Biochemist: An arginine stands out on a loop of our target, beside a strand surface of small, mostly nonpolar residues. The protein is the sulfur carrier ThiS from Micrococcales, with this sequence: MTDREHPPTIVLNGEHHELPGATSALDLIADVTGRELQTDGTPADGGRLGIALAVDGEVIRRGAWSGFALADGHTVDIVTAVQGG

The starting design is a helical minibinder of 76 residues: SRRALAERLAGELGPKILEMLKTKSVLRVTQEVIAAIPDSDYSIMREVLPLAYEKYKGDKKAALVIGIVQEYINNN

The two are predicted to dock like this:
Amino acid sequence: MTDREHPPTIVLNGEHHELPGATSALDLIADVTGRELQTDGTPADGGRLGIALAVDGEVIRRGAWSGFALADGHTVDIVTAVQGG
Amino acid sequence: SRRALAERLAGELGPKILEMLKTKSVLRVTQEVIAAIPDSDYSIMREVLPLAYEKYKGDKKAALVIGIVQEYINNN
Repeated sequence: MTDREHPPTIVLNGEHHELPGATSALDLIADVTGRELQTDGTPADGGRLGIALAVDGEVIRRGAWSGFALADGHTVDIVTAVQGG
Repeated sequence: SRRALAERLAGELGPKILEMLKTKSVLRVTQEVIAAIPDSDYSIMREVLPLAYEKYKGDKKAALVIGIVQEYINNN
């Protein structure tokens, strides 16, 4: 249950994460990375973005991020490169 | 040949992922696999990952790891 000031909550990388209102996957990734992203998921500055996304066990292609609406209870995995093991 | 190399690498990757999944989460296994792929290997891995996915698509966790790695490589 959410109250009117409590936004949807997802499970992001295994931890509960509150979303600001209606949030697309693109919005989430921009927020998490601090990057400005174009509609197709590419960085506005032309640099590299080392990110992959899965929601509820399904990979969401970069080109589909802007059209993917996150919902309360989604399990979201954002994956970046990690050094070592 | 390049195809034979890709087939061999796919055959090595899949069992390693399955072994790691015995004790580690999908997220952790995926991160470790990505970290182990040097940038110079991204070209061949684009050929390897579809082959590995096809071989392991019946294993839900393994297929998810492979799919995320494939998307990560494709985004770079």

How do they meet?

Structural biologist: All the structures and outcomes here are computed predictions, and none is a measurement. That arginine, target R48, pairs with binder D39 in helix 3. Binder helices 2 and 4 cover the target strands around A52, A54 and V79. Each variant is compared with the incumbent, the best design so far.

Biochemist: What does I68->F do? In helix 4, the isoleucine rests on target A54 and V79.

Structural biologist: It is predicted to be neutral, so the incumbent stays. The ring also reaches target A52, L53, V59 and D77, so there seems to be room for it, but no reward.

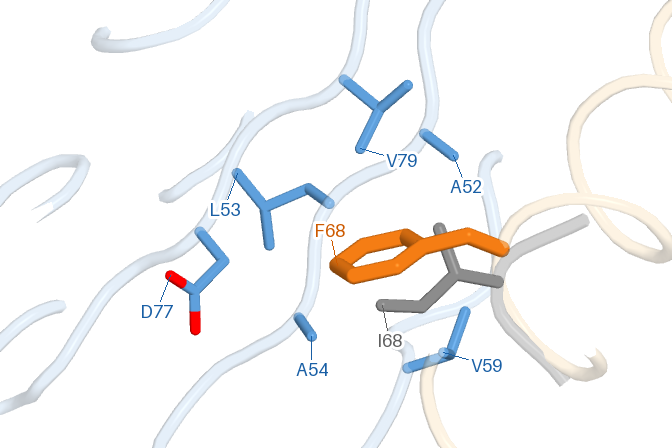
I68->F near target A52, A54, V59 and V79, with the old side chain gray, the new one orange and target residues blue. Each close-up shows one of several predicted models, with close polar atoms joined by dashes; some don't hold up in repeat predictions, and the text doesn't count them.

Biochemist: And E32->S + N75->E? Binder E32 has no lasting target contact, while N75 in helix 4 hydrogen-bonds to the backbone of target I51 and leans on R62.

Structural biologist: Predicted binding is reduced, and the binder cannot be placed reliably. Glutamate lacks asparagine's hydrogen-bond donor, which may matter, though the mutations aren't separated.

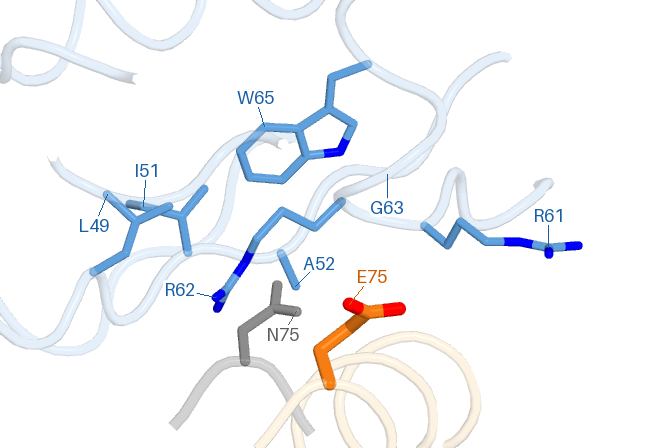
N75->E with target I51, R62 and W65.

Biochemist: What about E71->S + N76->Q? Binder E71 lies against target A52, V59 and R61 and hydrogen-bonds to the R62 backbone. The binder's terminal N76 bonds to target R48.

Structural biologist: A predicted loss, with no dependable arrangement of the complex. Serine may be too short to reach that backbone, but the glutamine could contribute too.

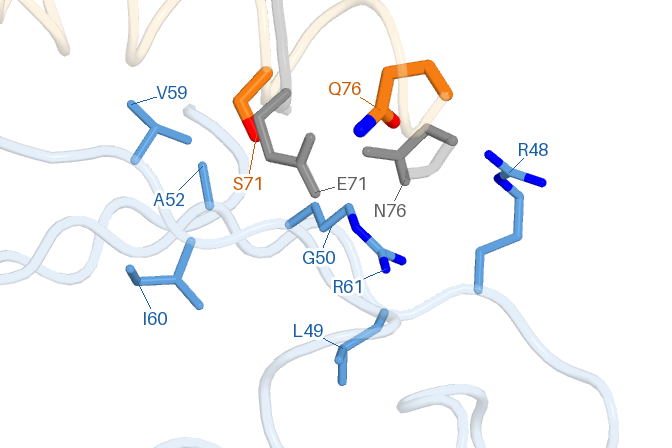
E71->S + N76->Q with target R48, V59 and R61.

Biochemist: In helix 2, I34 only grazes target V79. How does I34->L fare?

Structural biologist: Predicted binding is unchanged. Leucine brushes target V79 and A81, apparently trading one marginal contact for another.

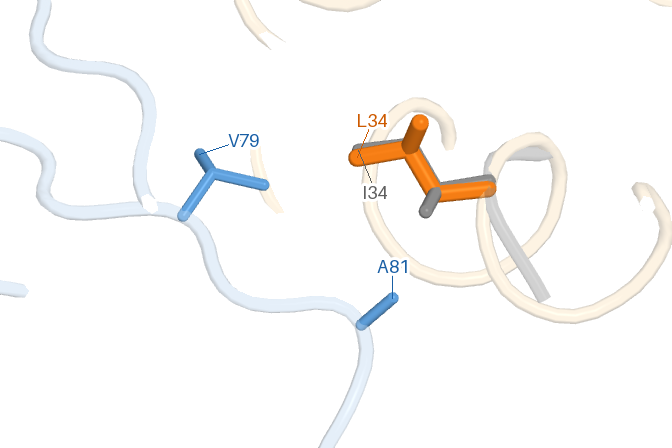
I34->L beside target V79 and A81.

Biochemist: Then E71->A + Y72->V? Binder E71 has its backbone bond, and Y72 in helix 4 spreads over target G50, I51, A52, T80 and A81.

Structural biologist: This variant is predicted to bind more weakly, and its placement is uncertain. Alanine cannot make the glutamate's hydrogen bond, so I can't judge the valine separately.

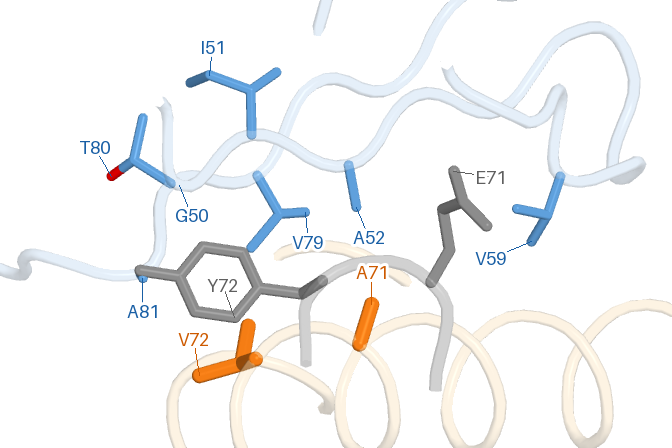
E71->A + Y72->V with target G50, A52, V59 and A81.

Biochemist: What of I34->T + Y72->A, changing the light contact with target V79 and that same broad tyrosine contact?

Structural biologist: A large predicted gain, and both mutations enter the incumbent. Binder T34 settles on target V79 and A81, while A72 only skims the surface. Binder L27 gains contact with target D77, and binder N76 with target G50. Perhaps removing the ring lets the helices seat better, although this pair alone cannot assign credit.

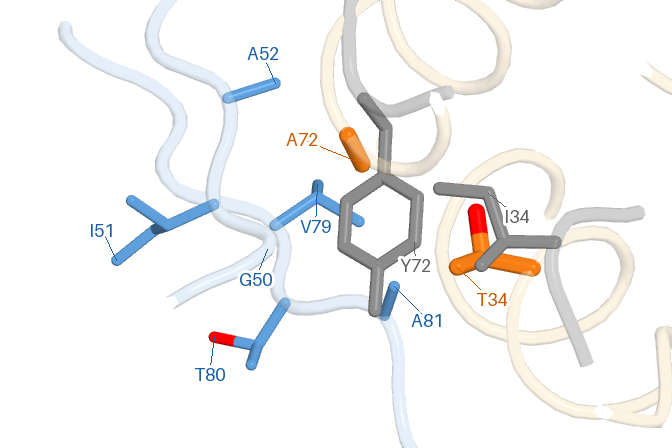
I34->T + Y72->A with target G50, A52, V79 and A81.

Biochemist: From there, what does T34->I + L64->E do? Binder T34 meets target V79 and A81, and L64 in helix 4 touches target G57.

Structural biologist: It is predicted to be neutral and isn't kept. Both replacements retain those contacts. That points to Y72->A as the main source of the earlier gain, unless the glutamate masks a cost of restoring isoleucine.

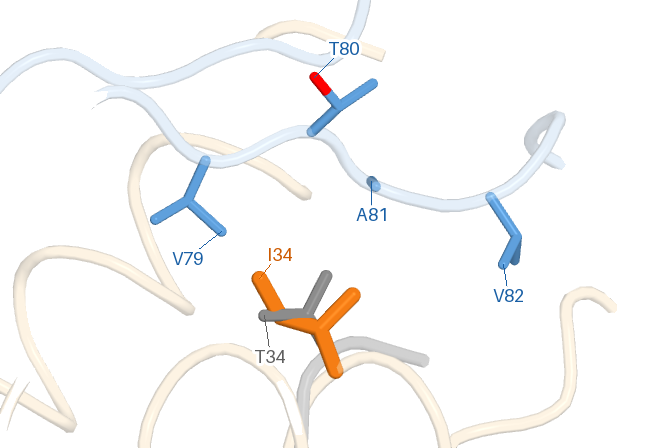
T34->I beside target V79 and A81.

Biochemist: And E71->S alone? The glutamate still contacts target A52, V59, R61 and the R62 backbone.

Structural biologist: Predicted binding is sharply reduced, and no trustworthy complex emerges. Here position 71 is isolated. Its long side chain probably supplies both packing and an acceptor for a backbone NH, at a distance serine cannot span.

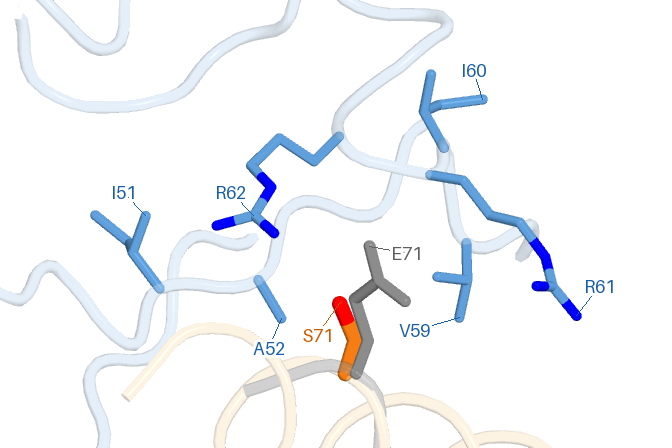
E71->S laid onto the earlier design's pose, with target A52, V59, R61 and R62.

Biochemist: How about N75->V? In the incumbent, the asparagine bonds to the backbone of target I51, and has both packing and a backbone hydrogen bond with R62.

Structural biologist: It is predicted to be strongly deleterious, leaving the binder without a clear placement. Valine's side chain cannot hydrogen-bond, so it may cover polar target backbone without satisfying it.

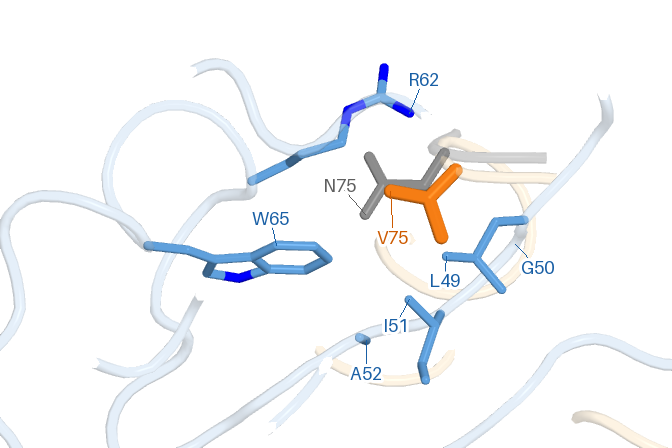
N75->V laid onto the earlier design's pose, with target I51, R62 and W65.

Biochemist: What happens with D39->Y + N76->D? Binder D39 makes the salt bridge to target R48, and N76 now sits against target G50, bonding to its backbone.

Structural biologist: The variant is predicted to bind more tightly and becomes the incumbent. Binder Y39 lies against the arginine, while D76 takes over the salt bridge and stays on target G50. Giving arginine both a packing partner and a countercharge may help, but neither mutation is isolated.

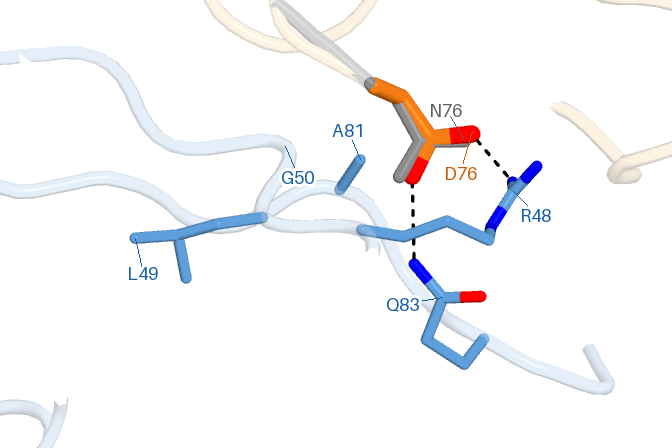
N76->D with target R48 and G50.

Biochemist: Take I68->M + D76->L. That changes the contact with target A54 and V79, along with the new salt bridge.

Structural biologist: Predicted binding is unchanged, so the incumbent stands. Methionine reaches the same wider patch as phenylalanine, and leucine rests on target R48 and G50. The salt bridge appears dispensable here, possibly because packing compensates.

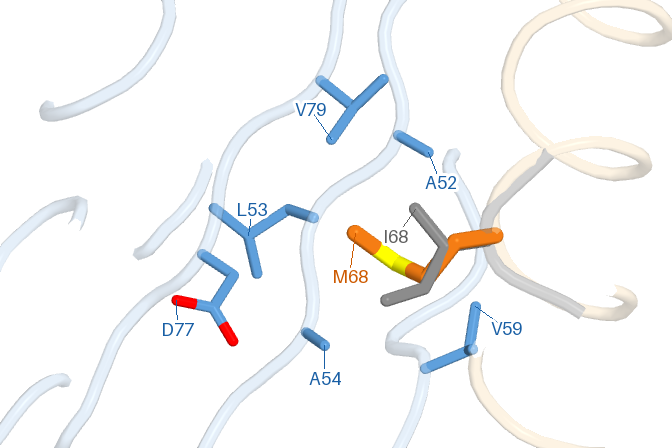
I68->M with target A52, A54, V59 and V79.

Biochemist: And Y42->I + N75->E? Binder Y42 in helix 3 contacts target A81, and N75 holds target I51 and R62.

Structural biologist: A large predicted loss, with no reliable structure to read. Both variants with glutamate at 75 lose, consistent with a need for the amide, though removing the tyrosine may also cost something.

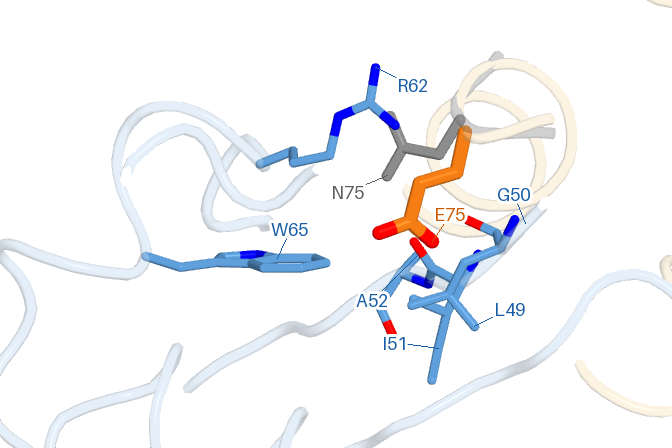
N75->E laid onto the earlier design's pose, with target I51, R62 and W65.

Biochemist: What does Y39->V do, given the ring's contact with target R48?

Structural biologist: It is predicted to be neutral, and tyrosine stays. Valine makes only glancing contact with target R48, V82 and G84, so the ring's packing seems unnecessary.

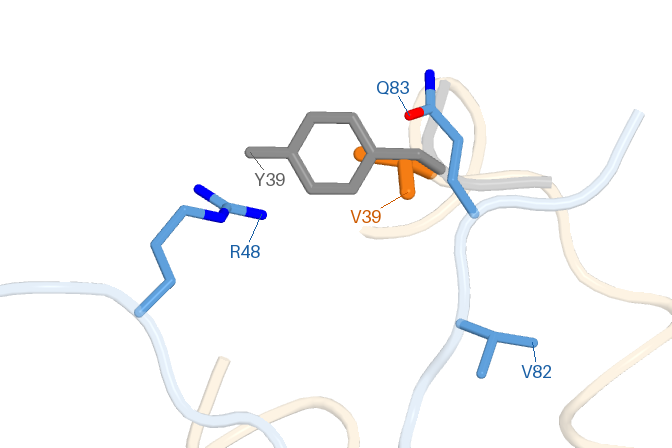
Y39->V near target R48 and V82.

Biochemist: Consider A35->L + Y42->I. Binder A35 in helix 2 just reaches target V82 and G85, while Y42 sits on target A81.

Structural biologist: This one is predicted to bind much more weakly. Leucine presses against target V82, but I42 has no persistent target contact. Losing the tyrosine's reach would fit both variants containing Y42->I, yet each carries another mutation that could be responsible.

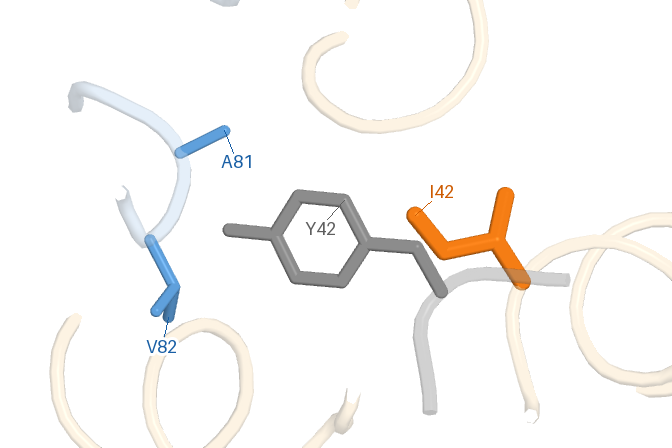
Y42->I near target A81 and V82.

Biochemist: How does I68->V + N75->D fare? Those binder positions contact target A54 and V79, and target I51 and R62, respectively.

Structural biologist: Predicted binding is greatly reduced, and the docking is uncertain. Aspartate has nearly asparagine's shape, but is charged and lacks its donor. A missing donor fits every replacement at 75, although the smaller residue at 68 may share the blame.

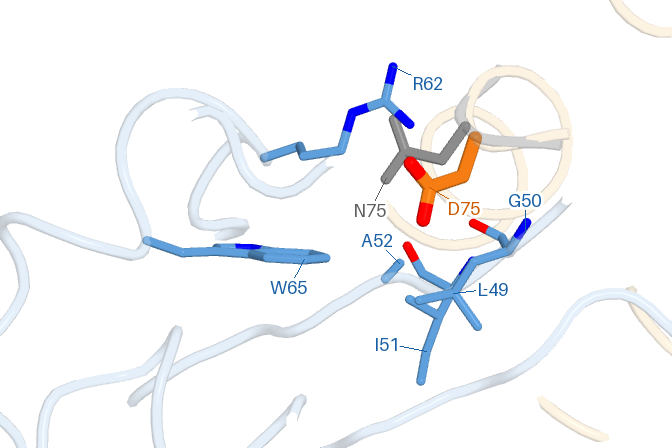
N75->D laid onto the earlier design's pose, with target I51, R62 and W65.

Biochemist: In helix 2, T30 rests against target V79. What about T30->S?

Structural biologist: It is predicted to be beneficial and joins the incumbent. Serine scarcely reaches target V79, so the contacts don't explain the gain. Dropping a methyl group might ease crowding.

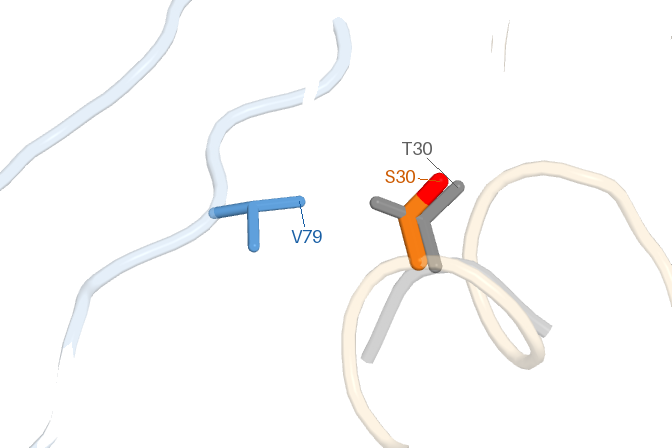
T30->S beside target V79.

Biochemist: And E71->Q + A72->I? Binder E71 meets target A52, V59, R61 and the R62 backbone, while A72 skims target G50, I51, A52, V79 and A81.

Structural biologist: A predicted loss. Glutamine keeps target A52 and V59 but loses R61 and the backbone bond. Isoleucine presses into the patch alanine skims, plus target T80, while binder S30 gains packing on target V79 and binder T34 and Y42 lose theirs on the target. Bulk at 72 may shift the helices, or the lost charge at 71 may loosen the hold.

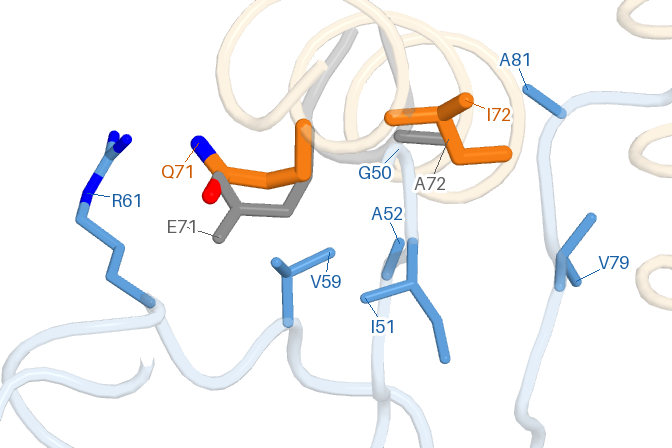
E71->Q + A72->I with target A52, V59, R61 and V79.

Biochemist: Which design is best overall?

Structural biologist: The one carrying T30->S + I34->T + D39->Y + Y72->A + N76->D. It shows a large predicted gain over the start, with a confidently modelled interface. Its sequence is: SRRALAERLAGELGPKILEMLKTKSVLRVSQEVTAAIPYSDYSIMREVLPLAYEKYKGDKKAALVIGIVQEAINND

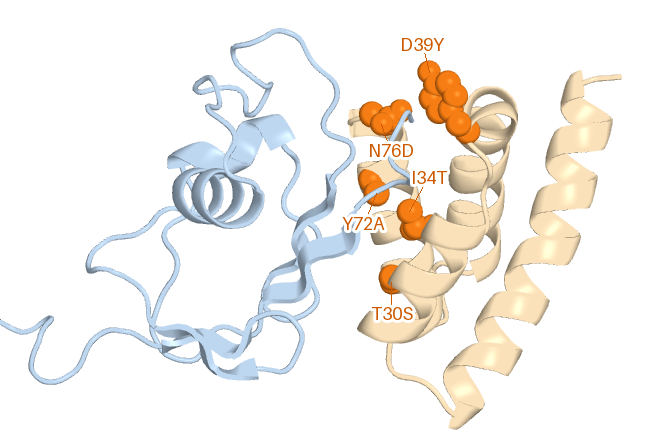
The whole final complex, with the target pale blue, the binder pale orange and side chains that differ from the start as orange spheres.

Biochemist: So what does this target want from a binder?

Structural biologist: The predictions favor glutamate at binder position 71 and asparagine at 75, hydrogen-bonding to the target backbone at R62 and I51. Every variant replacing either has reduced predicted binding. They also favor small residues facing the strands, serine at 30 and probably alanine at 72. Binder Y42, which in the final model touches target A81 and bonds to the V82 backbone, looks worth keeping, though that evidence comes from paired mutations.

Binder position 68 accepts isoleucine, phenylalanine or methionine over target A54 and V79. Around target R48, tyrosine at 39 with aspartate at 76 is favored over the starting pair, but both positions tolerate an aliphatic substitute. The predictions argue against giving up the backbone hydrogen bonds, and against adding bulk merely to touch more of the target.